# Nanobody substitutions against a head to tail adaptor

The surface this nanobody covers on the head to tail adaptor is mostly helical, mixing leucines and aromatic rings with polar and charged side chains.

Target: MANNKSISDELMKKARGFLRITIENDEVINTEITTLIKACRQDLIRNGITSTKAESEEDSLIETAILLYLKAEFGLDNKNYEKYRNSYETLRTELSLTSDYVNEVVKNVE

Starting nanobody: QVQLVESGGGVVQTGDSLMLSCTVSGHTLSDSLIGWFRQTPRKQREFVAAIAVSLDLMIYGNSVKGRFTVSRDNAKNMVYLRMNSLKPEDTAVYFCAVARGKSLLLIGEPDYAYWGQGTQVTVSS

Co-folded model of the target and the binder:
Amino acid sequence: MANNKSISDELMKKARGFLRITIENDEVINTEITTLIKACRQDLIRNGITSTKAESEEDSLIETAILLYLKAEFGLDNKNYEKYRNSYETLRTELSLTSDYVNEVVKNVE
Amino acid sequence: QVQLVESGGGVVQTGDSLMLSCTVSGHTLSDSLIGWFRQTPRKQREFVAAIAVSLDLMIYGNSVKGRFTVSRDNAKNMVYLRMNSLKPEDTAVYFCAVARGKSLLLIGEPDYAYWGQGTQVTVSS
């Protein structure tokens, strides 16, 4: 269950942009972001999404889930927590019911 | 009655920029999900980008990430697609559409209720 995949500079830049953070080299901020991304990936996996998909940086819906999770959970005293958390949980549920996200590769029987 | 009208298409050269507009009538943008799709004659309609207005969230297809930007103007009830660094493979008819609901799985054609007529974008090599 360990989530050991590195988080790219590109994903970090997108995360900071969505959070409206302009400081790129703040160790405390960046550590909170990476911790939350890893927590999001673990939460997706716990809900049935494959590790391949949950750890993807190329899947647009997984990226969307990560951004919603971050917007909800980053920082303290988040006025928009329920808006973003509810959207995250709805997307998480929809992904868990979508075969591409819960099945690795299914070889059709010939 | 909900209507969407795309405009701003045309013929441009590789590397150029172009901005498409989608005018929405009969439907308020503020709680809408608006998508952009494109189609070539031999292929299925491809998701390009979407904006979930209430979440201030923009979603992009992999082939356009970093080159295209979606935005809106709620007062004019318009959504825009800014296309930079255009390539010949971006040549297509571009459509905007309004989602049926609030699900964010909306990168597929069946999830959209109302569609515009499309605008042609042609990128010369």

All structures and binding effects here come from computation, not measurement. Numbering runs sequentially along each chain, without an antibody scheme.

At the start, the binder's CDR2 loop sets L55 against target K83, Y84 and S87, and L57 against target F18, L67 and L68. CDR3 reaches target L61 and E94, while the framework meets target E58, S60 and E63.

## Step 1: D56F

It would seem that D56F leaves predicted affinity lower. In CDR2, D56 forms a salt bridge with target R20, which phenylalanine cannot do. The variant has no reliable pose, so blaming the lost charge pair is an inference. D56 stays.

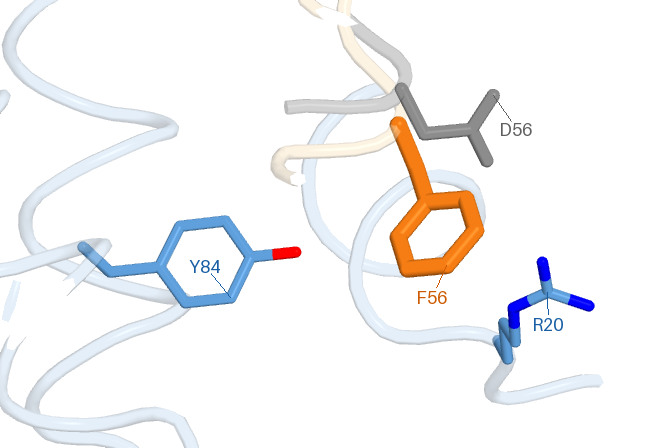
D56F near target R20 and Y84, with the old side chain gray, the new one orange and target residues blue. Dashes in these pictures mark polar contacts in a single prediction; the discussion ignores those that don't recur across predictions.

## Step 2: L55Q

The L55Q variant is predicted to bind far less tightly than the starting design. L55 lies against target K83, Y84 and S87, with a backbone hydrogen bond to Y84. Polar glutamine probably replaces that nonpolar packing poorly, though its placement is uncertain. L55 stays.

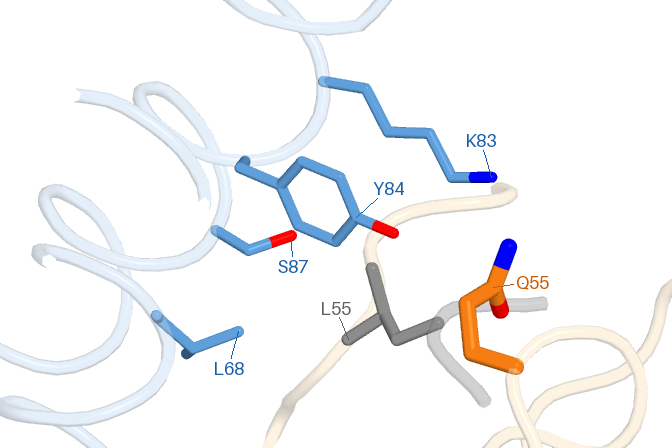
L55Q with target L68, K83, Y84 and S87.

## Step 3: D56N

In silico, the D56N variant's affinity declines sharply, and it is dropped. Asparagine is about the size of aspartate but neutral. No dependable pose emerges, yet the comparison suggests that the negative charge facing target R20 matters.

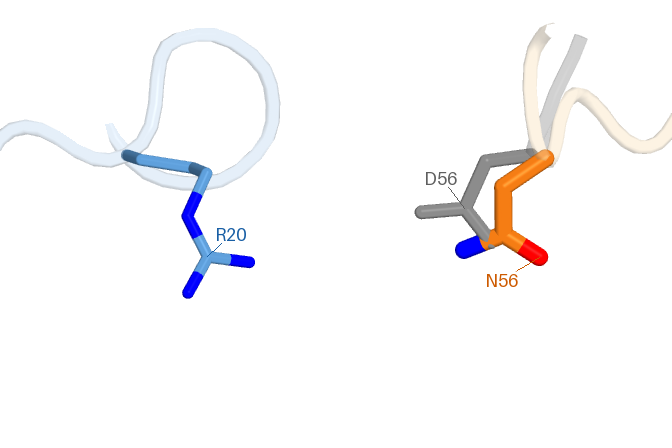
D56N beside target R20.

## Step 4: S54T/D56L

When you put S54T/D56L into the binder, predicted affinity falls. Threonine adds a methyl group where S54 makes a backbone hydrogen bond to target K83, and leucine removes the charge paired with target R20. The pose is uncertain and the two effects cannot be separated. Neither substitution is kept.

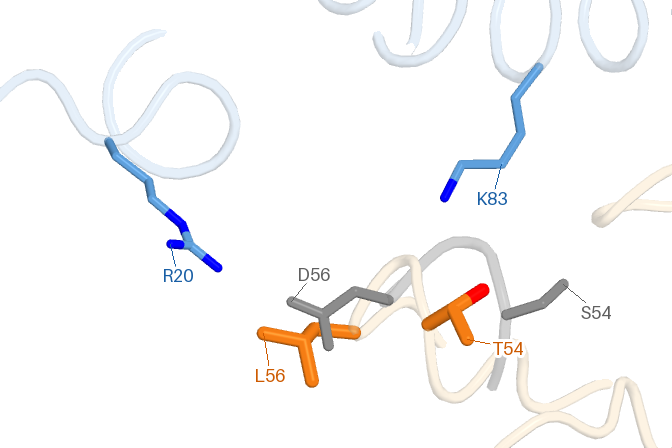
S54T/D56L with target R20 and K83.

## Step 5: L55M/L57I

L55M/L57I likely makes a much looser binder, by prediction. The leucines occupy patches around target Y84 and F18, respectively. Both replacements are hydrophobic, so shape may be the issue: methionine is longer, and isoleucine branches nearer the backbone. The variant cannot be placed reliably and is discarded.

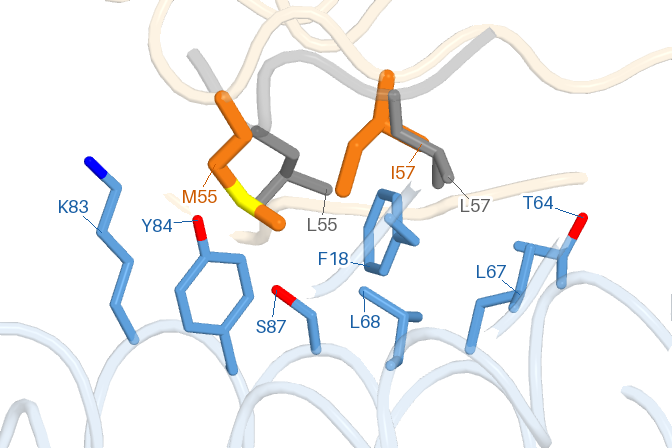
L55M/L57I with target F18, T64, L67, L68, K83, Y84 and S87.

## Step 6: I59V/R100K

Looking at I59V/R100K, the computed binding verdict is favorable. Binder position 59 only grazes target S60 and T64 with either side chain, and position 100 in CDR3 has no stable target contact before or after.

Elsewhere, binder L104 gains packing on target S87 and L91 and a backbone hydrogen bond to E94, while binder L105 leaves target L61. CDR3 may be settling differently, but neither substitution can take the credit alone. The pair becomes the best design so far.

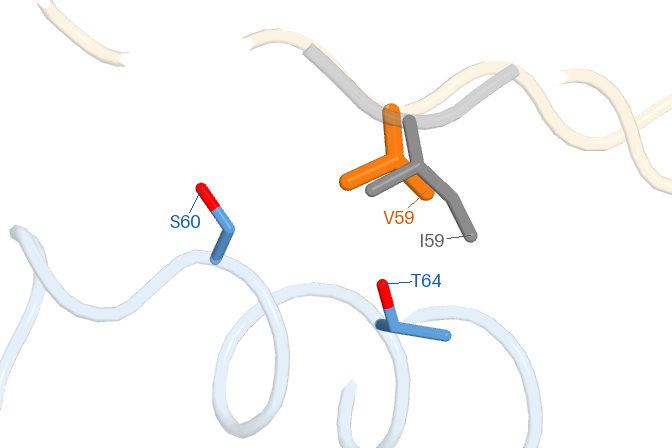
I59V beside target S60 and T64.

## Step 7: E109N

E109N appears to leave predicted affinity higher. Neither side chain at this CDR3 position holds a target contact, so the effect is presumably indirect. Binder M58 gains a backbone hydrogen bond to target K14, and binder V59 and N62 settle against target S60 and E58, respectively.

Binder K65 also no longer sits near the like charge of target K14, although binder L104 gives up its packing on S87 and L91. The best design so far is now I59V/R100K/E109N.

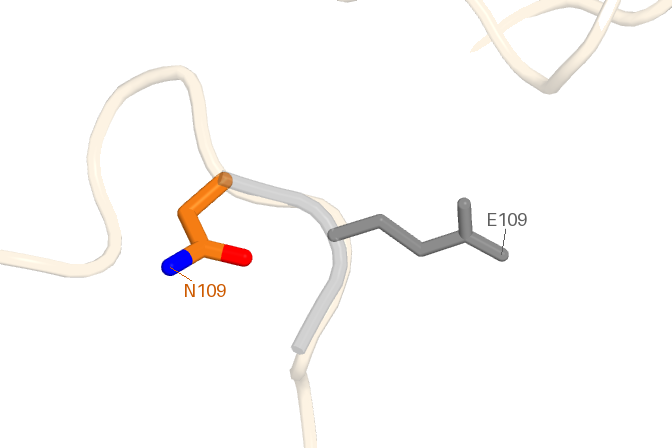
E109N, with the old binder laid onto the new pose and no target residue close enough to draw.

## Step 8: I107V

The modelled I107V complex is less tight than that of the best design so far. In CDR3, I107 rests on target L61 and T64, whereas valine, one carbon smaller, seems too short to hold either. Binder M58 and N62 also lose hydrogen bonds to target K14 and E58. I107 stays.

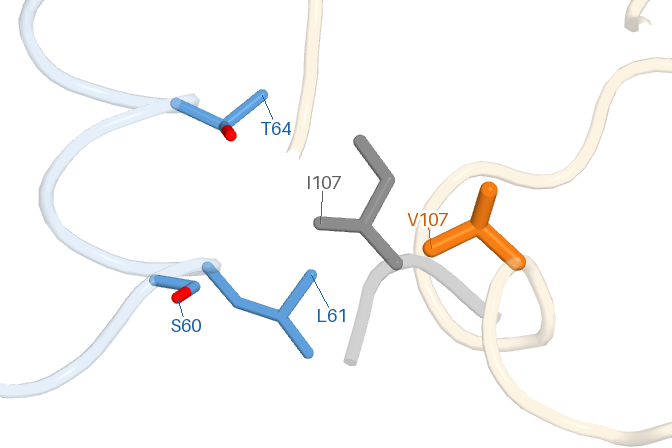
I107V with target S60, L61 and T64.

## Step 9: S103N/L105F

In silico, affinity drops steeply with S103N/L105F. Both original CDR3 residues engage target E94, S103 by a hydrogen bond and L105 by packing. In the shifted pose, N103 merely brushes target N86 and S87, and F105 lies on target T90 and L91.

Binder L55 and M58 lose their backbone hydrogen bonds too, suggesting that the bulkier pair unsettles CDR2 as well. It is not carried forward.

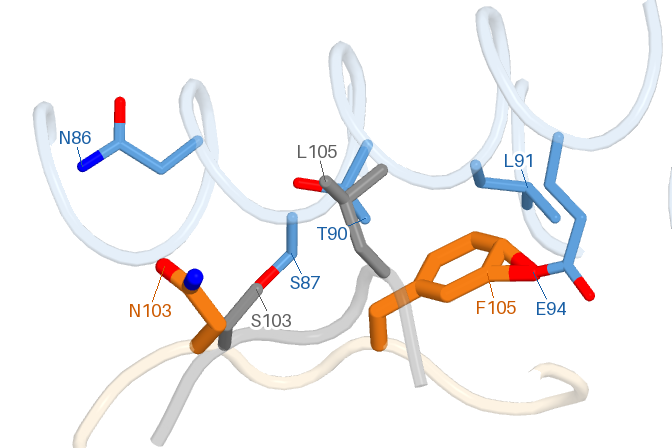
S103N/L105F with target N86, S87, T90, L91 and E94, the old binder laid onto the new pose.

## Step 10: L57I/L105W

Put L57I/L105W into the binder and expected affinity falls a long way. I57 adds target T64 and L68 to leucine's contacts with F18 and L67, and W105 still leans on target E94. However, binder S103 loses its hydrogen bond to E94, and binder V59 leaves target S60. The extra packing apparently fails to compensate, and both leucines stay.

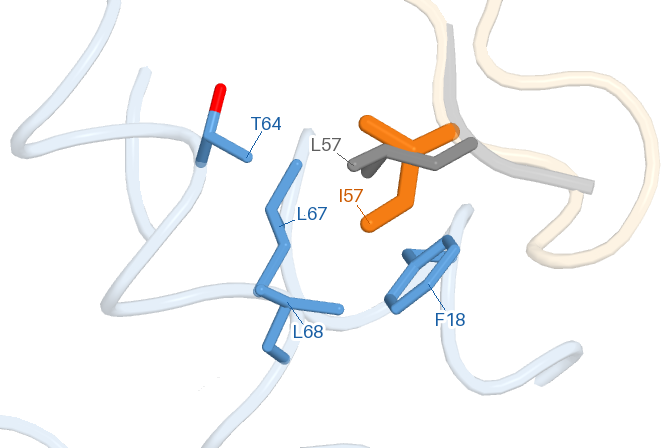
L57I among target F18, T64, L67 and L68.

## Step 11: L57I/V59F

L57I/V59F is predicted to make a looser binder. Binder position 57 keeps target F18 but trades L67 for T64 and L68, while position 59 moves from target S60 to T64. The hydrogen bonds from binder M58 and N62 to target K14 and E58 disappear, perhaps because this stretch is reseated. The pair is dropped.

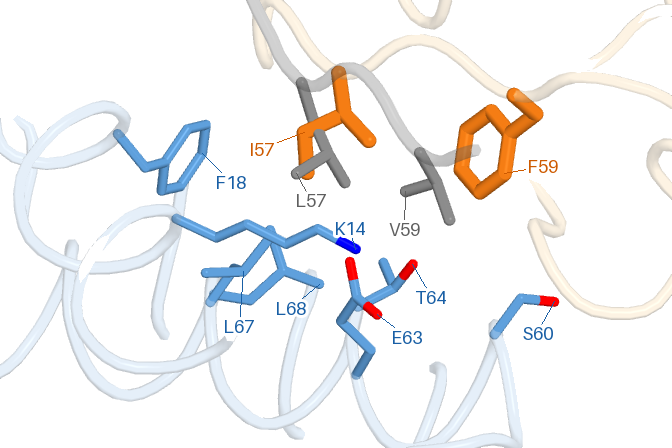
L57I/V59F with target K14, F18, S60, E63, T64, L67 and L68.

## Step 12: L57H

For L57H, the predicted verdict is strongly unfavorable. Leucine sits against target F18 and L67, a greasy patch that probably suits a polar imidazole ring badly. There is no trustworthy pose to confirm this. L57 stays.

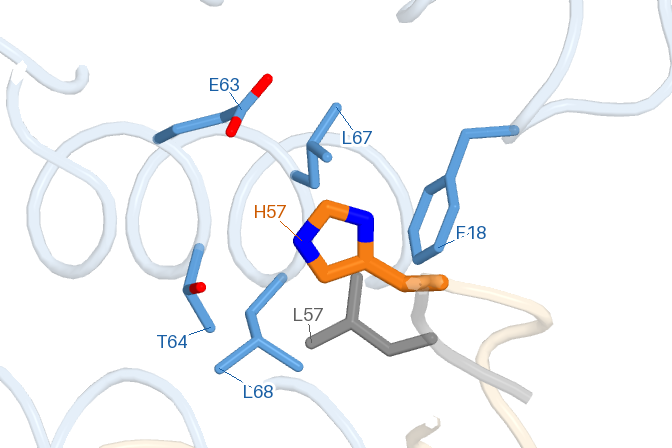
L57H with target F18, E63, T64, L67 and L68.

## Step 13: L105V

It would seem that L105V leaves computed affinity far lower. The pose shifts, and valine meets target T64, L68 and L91 instead of E94. That sounds like a good hydrophobic match, but binder L57 loses target L67, and binder L55 and M58 lose backbone hydrogen bonds. The cost to CDR2 probably outweighs any local gain, and L105 stays.

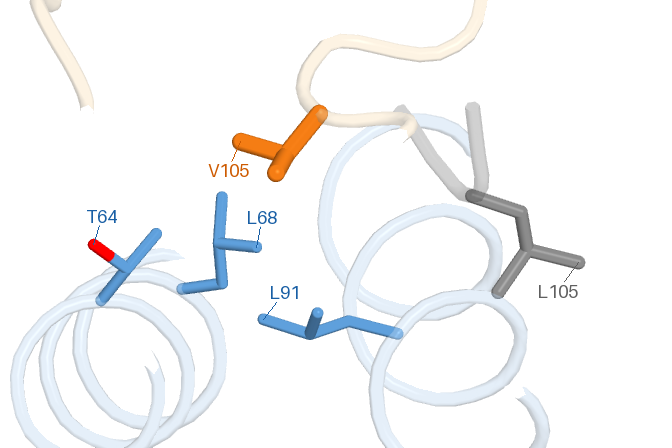
L105V with target T64, L68 and L91, the old binder laid onto the new pose.

## Step 14: V59I

The V59I variant is predicted to bind more tightly than the best design so far. Valine packs only against target S60, while isoleucine also reaches E63 and T64, plausibly through its extra carbon. The same isoleucine only grazed the target at the start, so its fit seems to depend on the rest of the binder. This reversion is kept alongside R100K/E109N.

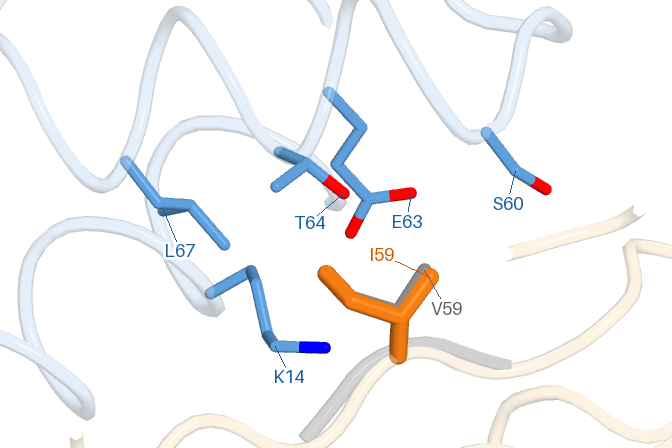
V59I with target K14, S60, E63, T64 and L67.

## Step 15: L104E

In silico, the L104E variant's affinity declines heavily. L104 lightly touches target L61, T64, L68, L91 and E94, and leucines plus an acid are likely poor company for a carboxylate. The pose shifts, leaving glutamate skimming target N86 and S87, and binder K65 again approaches target K14. L104 stays.

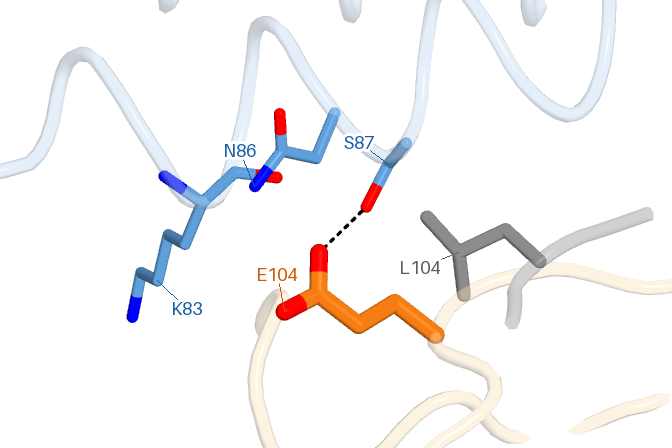
L104E with target K83, N86 and S87, the old binder laid onto the new pose.

## Step 16: S54Y

When you introduce S54Y, predicted affinity falls sharply. The backbone hydrogen bond to target K83 survives, but binder L57, M58 and I59 lose contacts with target L67, K14 and E63, respectively. The large ring may keep the rest of CDR2 from seating. S54 stays.

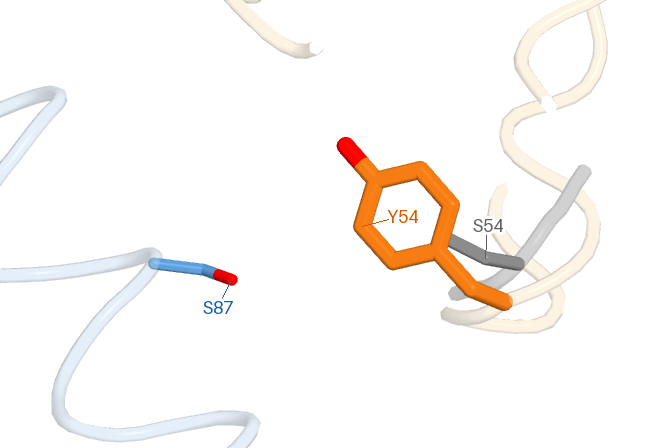
S54Y beside target S87.

## Step 17: I59G

I59G is expected to make a far looser binder. Glycine removes the side chain lying across target S60, E63 and T64 and makes the backbone more flexible. Either could matter, and the pose is too uncertain to say which. I59 stays.

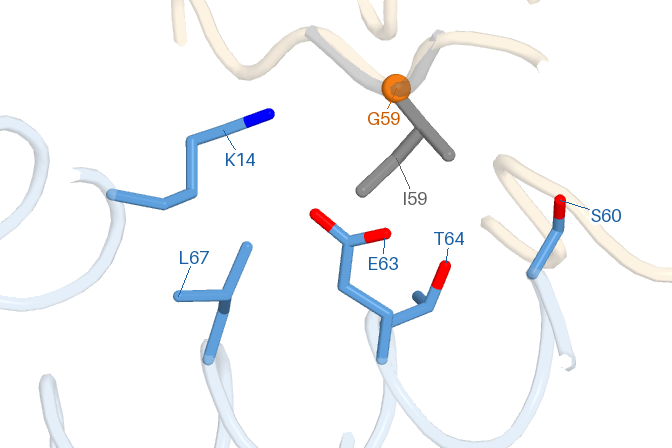
I59G with target K14, S60, E63, T64 and L67, the variant laid onto the earlier design's pose.

## The final design and what this target wants

The best design overall comes from step 14. It differs from the start only by R100K/E109N and is predicted to bind far better.

Final nanobody: QVQLVESGGGVVQTGDSLMLSCTVSGHTLSDSLIGWFRQTPRKQREFVAAIAVSLDLMIYGNSVKGRFTVSRDNAKNMVYLRMNSLKPEDTAVYFCAVAKGKSLLLIGNPDYAYWGQGTQVTVSS

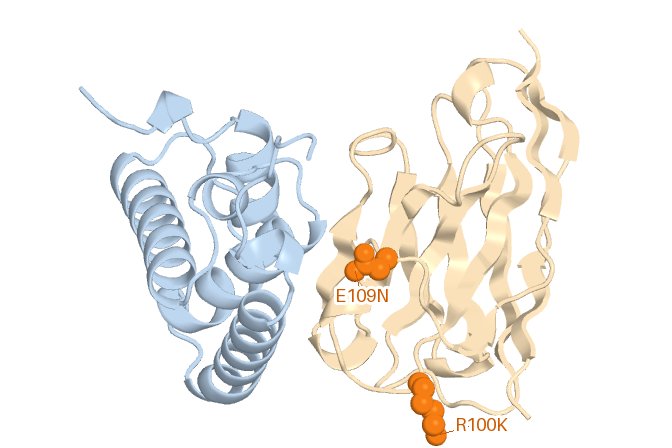
The final complex, with the target pale blue, the binder pale orange and side chains that differ from the start as orange spheres.

The predictions favor aliphatic side chains of particular shapes: binder L55 against target K83, Y84 and S87, L57 on target F18, L67 and L68, I59 across target S60, E63 and T64, and I107 on target L61 and T64. Target E94 is best served by binder S103 and L105.

Around that packing, they favor a small residue at binder position 54 and intact backbone hydrogen bonds from S54, L55 and M58. In the framework, N62 holds target E58 and K65 pairs with target E63. Aspartate beats every replacement tried at binder position 56, although its starting salt bridge is not among the final contacts.

The predictions argue against polar or charged replacements at binder positions 55, 57 and 104, and against shorter side chains at 59, 105 and 107. Aromatics at 59 or 105 and isoleucine at 57 also fare poorly, though they are tested only in pairs. The favored K100 and N109 make no steady target contact themselves, so they probably help by changing how the existing interface sits.